# Fitting a nanobody to an STI1 domain-containing protein

A surface that mixes oily side chains with polar and charged groups poses a chemical problem: a binder must cover the oily parts while making up for the water it strips from the rest. The site here, formed by helices and loops of an STI1 domain-containing protein from Spiralia, is such a surface.

The target sequence is: MKETTKAAVAYQKAMELDPNCQEAIDGYRKATMAESSDPESIKRRAMNDPEVQQILGDPAMQMILQQMSKEPAAVREHLKNPEIAAKIQKLMEMGIIAIH

The starting nanobody (VHH) sequence is: EVQLVESGGGLVQAGDSLRLSCTASGRTDSIEYVAWFRQAPGKEREFVSVISLKRGSTDYADSVRGRFSISADSAKNTVYLQMNSLKPEDTAVYYCAVSQMSLKALYVFAQFYGHWGQGTQVTVSS

Backbone model:
């Protein structure tokens, strides 16, 4: 059982009692972020995100992602291009890839 | 720098079992995911199964879930795909693929894999 599920419910109840309680708002955000790390949840969010789908359908991005999965160090060269860096950052923020 | 060799394909009858092997050589210590994809004649390459070598977690396409099982033997640098209850629609060339990039949710897409084997034919007759 995920401890964050119980915590999220507790913080949600606290926010219902006091919608302006920043501690409860921050706690809810932290607890739900832990749940959003679940691989199945990440997969559903990514597959339903139009921007992610556009990135994955872009032939240039497909070549870049394949190169990165073959040689992770190649990411440094691609990050020099602001448009490519933003798309890579979007994939990382969604938890789809992790780059070291 | 990573090389993959698939083996274990062949001609079998519906209901039979078959085990595919994918042996990796070269820089194998950096591999994050090993996946099987397949391509039937006239169709696009589709995801079959994946295993995370770092975590041991697995996933399967719905069409094979419950019938196929993926496992790894790190001592032999080999990943296996056990295919049970084979059907004619499982007929395809099966490819082993690896990614050195950490893939969390979209390991089902071929563009995230940088190294591929040559493929091994599996033919299931009725």
């Amino acid at each position: 059982m995920k401890e964050t599920t119980k915590a999220a419910v507790a913080y949600q109840k606290a926010m219902e009692l006091d919608p302006n309680c920043q501690e409860a708002i921050d706690g809810y955000r932290k607890a739900t972020m832990a749940e959003s790390s679940d691989p199945e949840s990440i997969k559903r969010r990514a597959m339903n995100d139009p921007e992610v789908q556009q990135i994955l359908g872009d032939p240039a991005m497909q070549m870049i992602l394949q190169q990165m999965s073959k040689e992770p160090a190649a990411v440094r060269e691609h990050l020099k291009n602001p448009e490519i860096a933003a798309k890579i950052q979007k994939l990382m923020e969604m938890g789809i890839i992790a780059i070291h | 720098e990573v090389q993959l060799v698939e083996s274990g394909g062949g001609l079998v009858q519906a209901g039979d079992s078959l085990r595919l092997s994918c042996t990796a050589s070269g820089r194998t210590d950096s591999i994050e995911y090993v996946a099987w994809f397949r391509q039937a004649p006239g169709k696009e390459r589709e995801f079959v199964s994946v295993i995370s070598l770092k975590r041991g977690s697995t996933d399967y396409a719905d069409s094979v879930r419950g019938r196929f099982s993926i496992s790894a033997d790190s001592a032999k640098n080999t990943v296996y795909l056990q295919m049970n209850s084979l059907k004619p629609e499982d007929t395809a060339v099966y490819y082993c693929a690896v990614s050195q990039m950490s893939l969390k949710a979209l390991y089902v897409f071929a563009q995230f894999y940088g190294h591929w084997g040559q493929g091994t034919q599996v033919t299931v007759s009725s």

All structures and changes in binding described here are computed, not measured. Residues are numbered sequentially along each chain, without an antibody numbering scheme. Each design adds mutations to the template, meaning the best design so far, and is compared with it.

## CDR3 and the target's terminal loop

If binder Met101 were changed to Ile, would binding suffer? No, it is predicted to improve. The starting nanobody has no reliable placement on the target, whereas Ile101, in the binding loop CDR3, settles against target Met68, Ser69, Pro72 and Ile99. Isoleucine is branched and less flexible than methionine, which may suit this largely nonpolar spot. This design becomes the template.

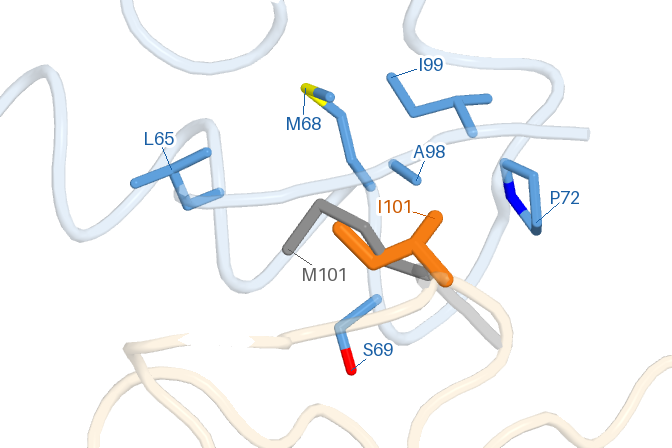
Met101 to Ile near target Met68, Ser69, Pro72 and Ile99, with the old binder laid onto the new pose, the old side chain gray, the new one orange and target residues blue. Each close-up shows one of several predicted models, with close polar atoms joined by dashes; only those that persist from model to model count as bonds in the text.

Does changing binder Lys104 to Gly strengthen, weaken or preserve binding? It weakens it greatly, by this estimate. Lys104 lies against target Gly95, Ile97 and Ala98 in the terminal loop, and the glycine design cannot be placed with confidence. Glycine removes the hydrocarbon stem that can cover these residues, and it may also loosen CDR3.

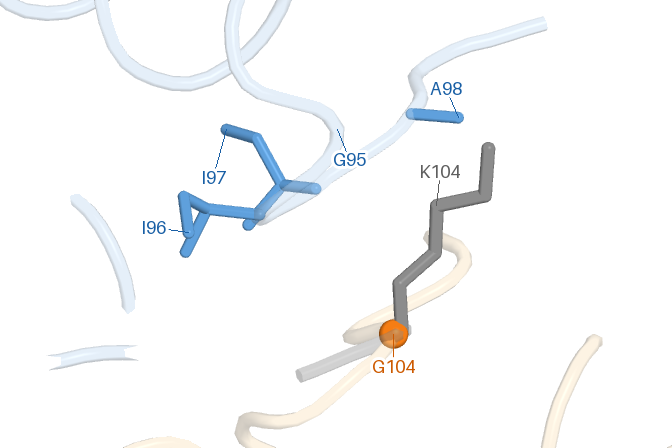
Lys104 to Gly, laid onto the template's pose, beside target Gly95, Ile96, Ile97 and Ala98.

Would binder Leu103 to Phe be a gain or a loss? A large predicted loss. Leu103 only grazes target Ile96, yet with phenylalanine the model finds no dependable arrangement. So light a contact explains little, though a rigid ring may not fit where leucine does.

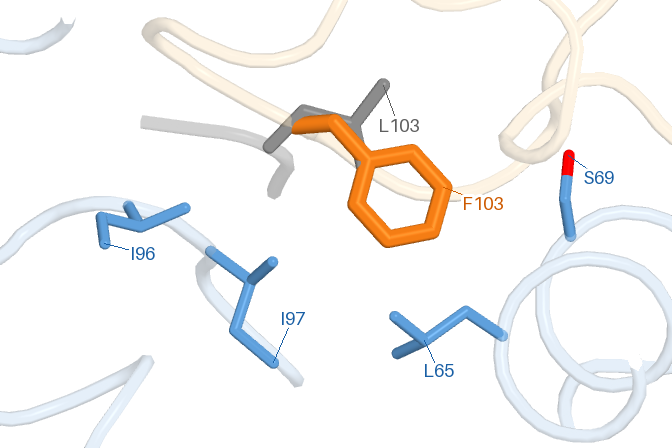
Leu103 to Phe near target Leu65, Ser69, Ile96 and Ile97.

Were the binder to carry Leu106 to Gly and Tyr107 to Lys, how would it fare? Worse than the template, the model predicts. Leu106 nestles among target Leu56, Ile96 and Ile97, while Tyr107 has no consistent partner. After the mutations, the placement is uncertain. Lost hydrophobic contact is a plausible cause, but the new lysine may contribute.

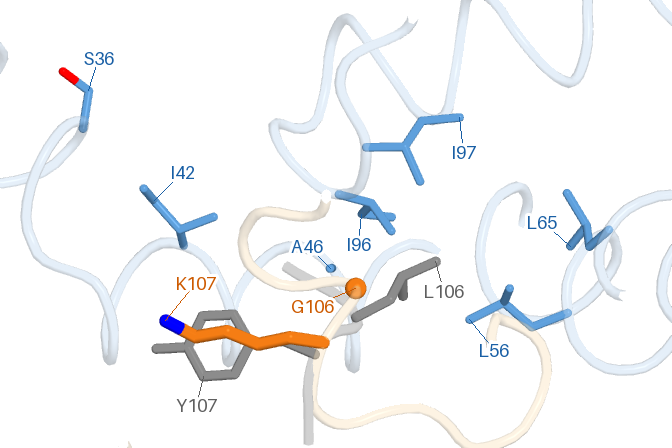
Leu106 to Gly and Tyr107 to Lys, with target residues including Leu56, Leu65, Ile96 and Ile97.

## Around target Ser69 and Ala98

If binder Tyr113 were changed to Glu, would binding suffer? Yes, it is predicted to suffer badly. Tyr113 merely brushes target Gln66 and Ser69, and the glutamate design has no clear binding position. These contacts do not account for so large a loss, but the aromatic ring might help support the shape of CDR3.

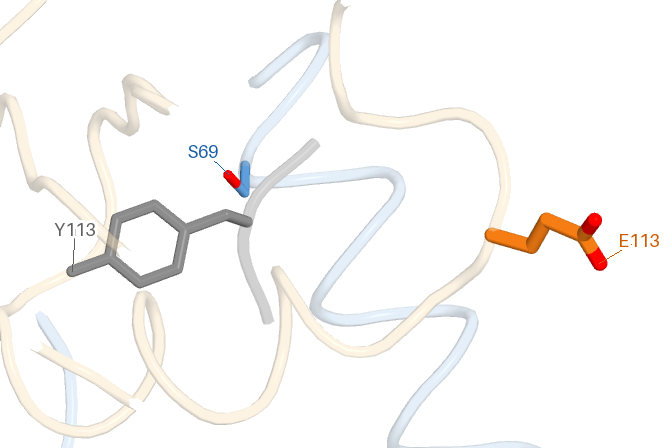
Tyr113 to Glu, laid onto the template's pose, near target Ser69.

What is your best estimate for binder Arg55 to Asp with Ser102 to Tyr: stronger, weaker or unchanged binding? Much weaker, as computed. Arg55, in CDR2, makes no lasting contact, but Ser102 sits against target Ala98, and their backbones share a hydrogen bond. The new design has no trustworthy placement. A bulky ring could disrupt that close pairing, although the charge reversal cannot be excluded.

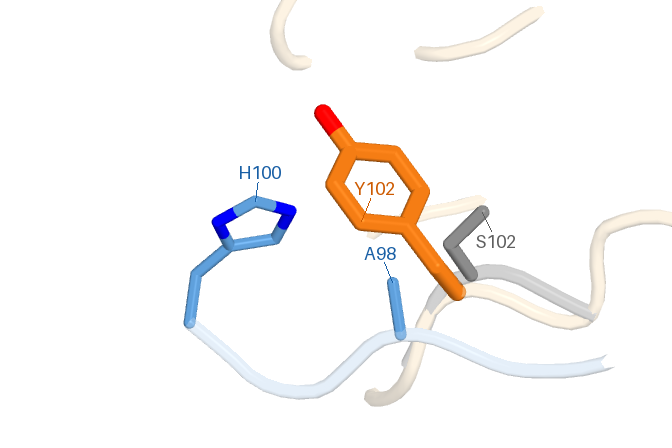
Ser102 to Tyr beside target Ala98 and His100.

Would binder Arg55 to Asn with Gly114 to Leu be a gain or a loss? A heavy loss, in the model. In the template, Arg55 has no regular partner and the Gly114 backbone hydrogen-bonds to target Ser69. The mutated binder finds no definite position. A side chain at 114 may crowd that bond, though neither mutation is tested alone.

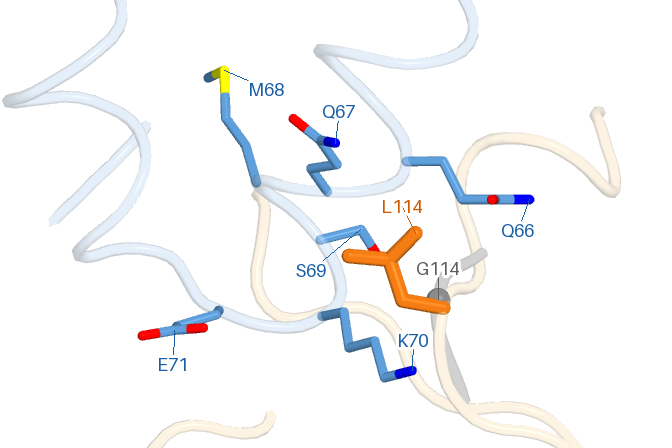
Gly114 to Leu, laid onto the template's pose, beside target Gln66 through Glu71.

How would a binder carrying Lys104 to Gly and Tyr113 to Trp fare? It is expected to do worse than the template. The lysine that covers target Gly95, Ile97 and Ala98 is gone again, and the pose is too uncertain to show whether tryptophan keeps tyrosine's light contacts. The loss is milder than with Lys104 to Gly alone, hinting that tryptophan compensates in part.

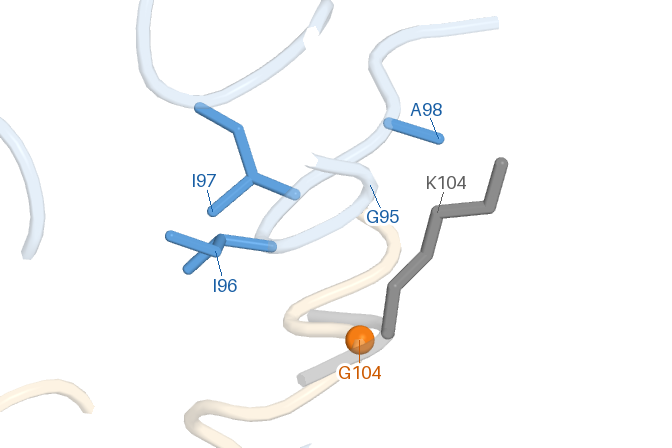
Lys104 to Gly near target Gly95, Ile96, Ile97 and Ala98.

If the binder took on Tyr107 to Asp and Gly114 to Ile, would binding suffer? Yes, severely, according to the prediction. Of the two original residues, only Gly114 holds a steady contact, its backbone bond to target Ser69, and no convincing complex emerges after the change. Branched isoleucine may resist a backbone shape that glycine adopts easily, but the aspartate could also matter.

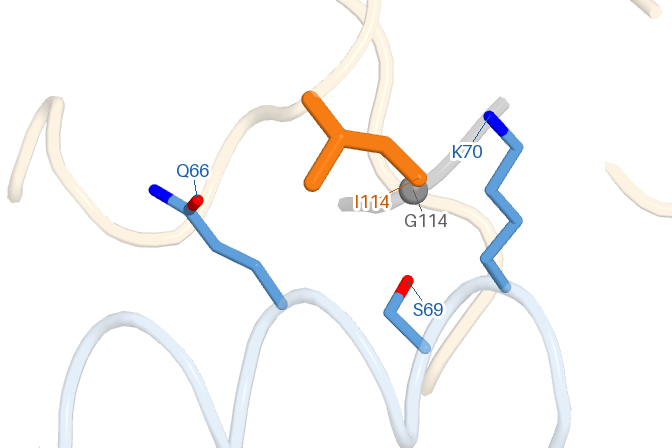
Gly114 to Ile near target Gln66, Ser69 and Lys70.

Do binder Lys104 to Arg and Gly114 to Leu together strengthen, weaken or preserve binding? They weaken it sharply, by this estimate. Lys104 meets the target's terminal loop and Gly114 bonds to target Ser69, but their replacements cannot be located reliably. Since arginine keeps a long, positive side chain, suspicion falls more on the leucine.

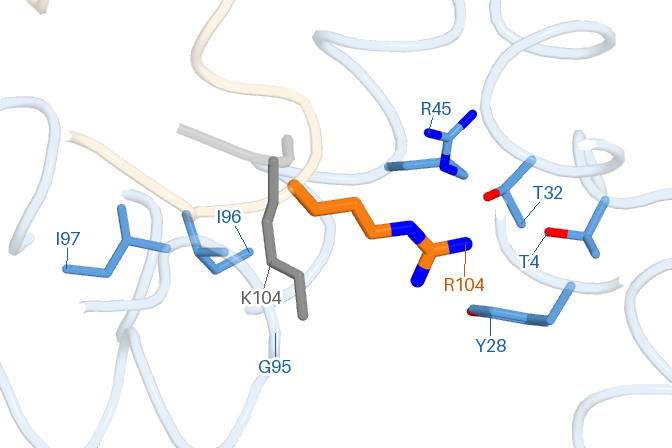
Lys104 to Arg, laid onto the template's pose, with target residues including Arg45, Gly95, Ile96 and Ile97.

Would binder Ser102 to Trp be a gain or a loss? A large computed loss. Serine pairs its backbone with that of target Ala98, whereas tryptophan leaves the complex unresolved. Here a bulky residue at 102 is the only change, which supports the idea that the two backbones run too close to admit a ring.

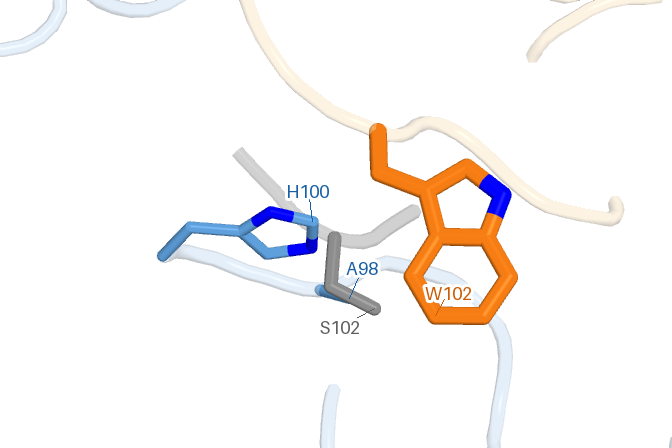
Ser102 to Trp beside target Ala98 and His100.

Were the binder to carry Ile101 to Thr and Gly114 to Tyr, how would it compare with the template? Far worse, the model suggests. Ile101 rests among target Met68, Pro72 and Ile99, and Gly114 bonds to target Ser69, but the new design has no settled position. Threonine offers less nonpolar surface and tyrosine adds bulk, so either could be responsible. The template still carries only Met101 to Ile.

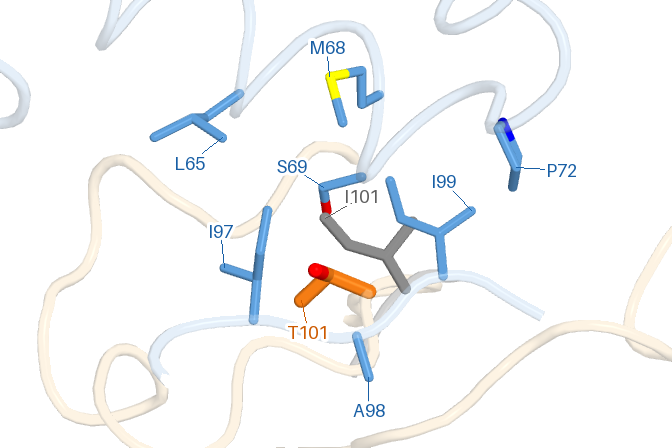
Ile101 to Thr, laid onto the template's pose, near target Met68, Ser69, Pro72 and Ile99.

## CDR1, CDR2 and the flanks of CDR3

If the binder took on Lys54 to Arg and Gln100 to His, would binding suffer? No, it is predicted to improve greatly. In CDR2, Lys54 has no stable partner, while Arg54 reaches target His100, whose ring may suit arginine's flat charged group. The binder's own His100 keeps glutamine's backbone bond with target Ser69 and its contact with Pro72, and trades a hydrogen bond to the Lys70 backbone for packing against Ser69 and Lys70.

Elsewhere, binder Lys104 gains a backbone pairing with target Ile96, while binder Ile101 loses contact with Pro72. The credit cannot be divided between the mutations, and both enter the template.

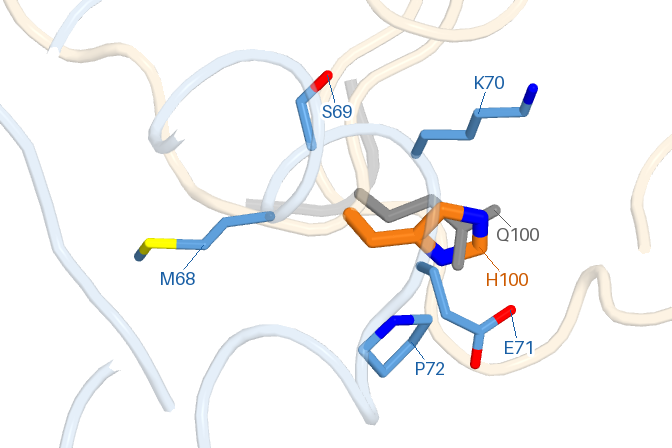
Binder Gln100 to His beside target Met68, Ser69, Lys70, Glu71 and Pro72.

Would you estimate that binder Tyr33 to Asp with Tyr113 to Trp strengthens, weakens or preserves binding? It strengthens it, as modelled. Position 33, in CDR1, has no persistent contact before or after, and Trp113 skims target Gln66 and Ser69 as tyrosine does. The differences lie nearby: binder Glu32 now meets target His100 and binder Ser99 meets target Ser69, while binder His115 loses a hydrogen bond to the target's Lys70 backbone. The benefit may come indirectly through loop shape, and both mutations are carried forward.

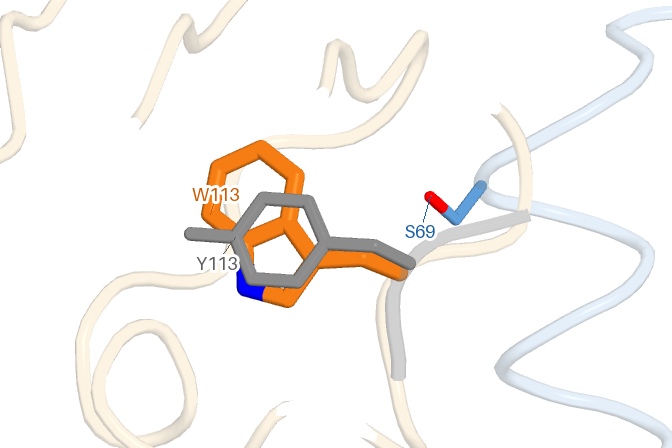
Tyr113 to Trp near target Ser69.

## The nonpolar patch around target Leu56 and Ile97

Would binder Leu103 to Ile be a gain or a loss? A predicted loss. Both residues make only glancing contact with target Ile96 and Ile97, but binder Leu106 loses its packing against Ile97. Moving the branch closer to the backbone may nudge the loop enough to disturb that neighbour.

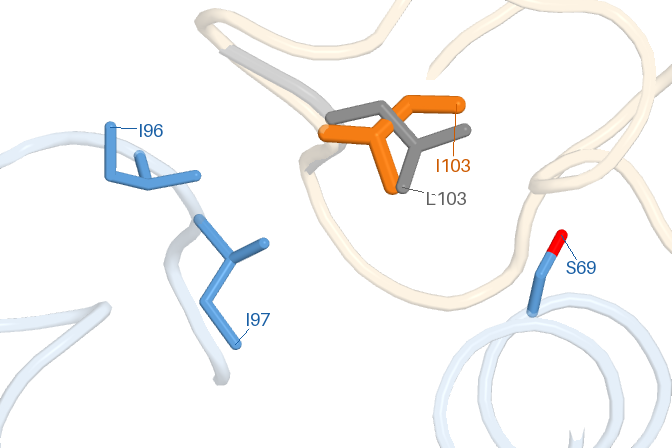
Leu103 to Ile near target Ser69, Ile96 and Ile97.

Were the binder to carry Leu106 to Ile and Phe112 to Tyr, how would it fare? It is predicted to be about on par with the template, which stays unchanged. Ile106 keeps leucine's contacts with target Met47, Ile96 and Ile97 but misses Leu56. Tyr112 retains the ring's packing against target Leu56, Gln62 and Leu65 and adds a hydrogen bond to the Leu56 backbone. The effects may cancel, or both may be small.

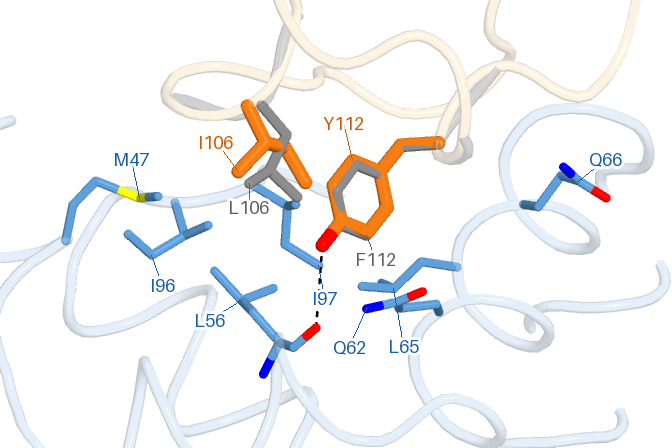
Phe112 to Tyr and Leu106 to Ile among target Met47, Leu56, Gln62, Leu65, Ile96 and Ile97.

If the binder took on Lys104 to Arg and Phe112 to Tyr, would binding suffer? No, it is expected to hold roughly steady, and the template is retained. Arg104 preserves the backbone pairing with target Ile96, but leans on Ala98 instead of Gly95 and Ile97 and loses a backbone bond to Lys43. Tyr112 keeps phenylalanine's contacts, this time without the extra hydrogen bond. Similar side chains seem able to do similar work at these positions.

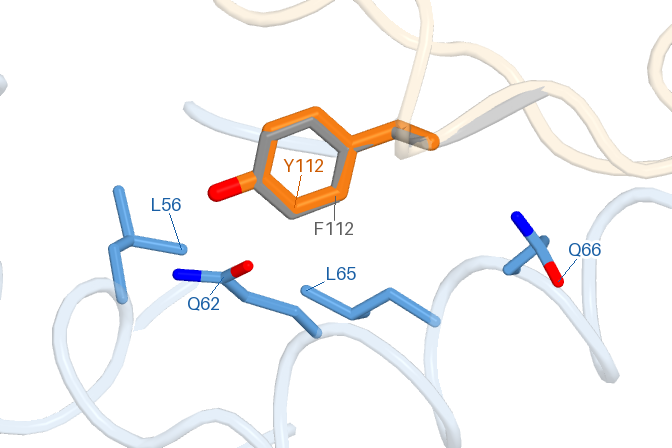
Phe112 to Tyr near target Leu56, Gln62, Leu65 and Gln66.

## The interface as a whole

The best design carries Tyr33 to Asp, Lys54 to Arg, Gln100 to His, Met101 to Ile and Tyr113 to Trp. It has a confidently modelled interface and is predicted to bind far better than the starting nanobody.

Its sequence is: EVQLVESGGGLVQAGDSLRLSCTASGRTDSIEDVAWFRQAPGKEREFVSVISLRRGSTDYADSVRGRFSISADSAKNTVYLQMNSLKPEDTAVYYCAVSHISLKALYVFAQFWGHWGQGTQVTVSS

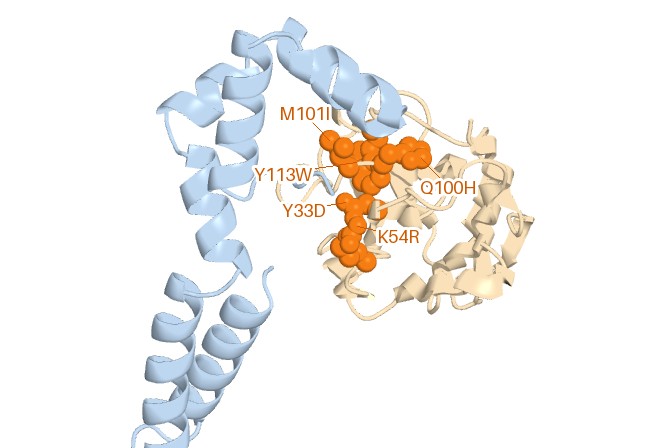
The whole final complex, with the target pale blue, the binder pale orange and the side chains that differ from the start as orange spheres.

The predictions favor a CDR3 that lays its backbone against two parts of the target. Binder His100, Phe112 and Gly114 make backbone hydrogen bonds to target Ser69, while binder Ser102 pairs with target Ala98, and binder Lys104 and Ala105 pair with target Ile96. Around these bonds, they favor nonpolar side chains: binder Ile101 against target Met68 and Ile99, binder Leu106 against target Met47, Leu56, Ile96 and Ile97, and an aromatic ring at binder 112 against target Leu56 and Leu65.

On the binder, they also favor a small residue at 102, leucine at 103 and a long, positive side chain at 104. Arg54 with His100, and Asp33 with Trp113, are supported as pairs.

The changes they disfavor are rings at 102 or 103, glycine at 104 and glutamate at 113. Glycine at 106, threonine at 101 and bulky replacements for Gly114 also appear best avoided, although each is seen only alongside another mutation.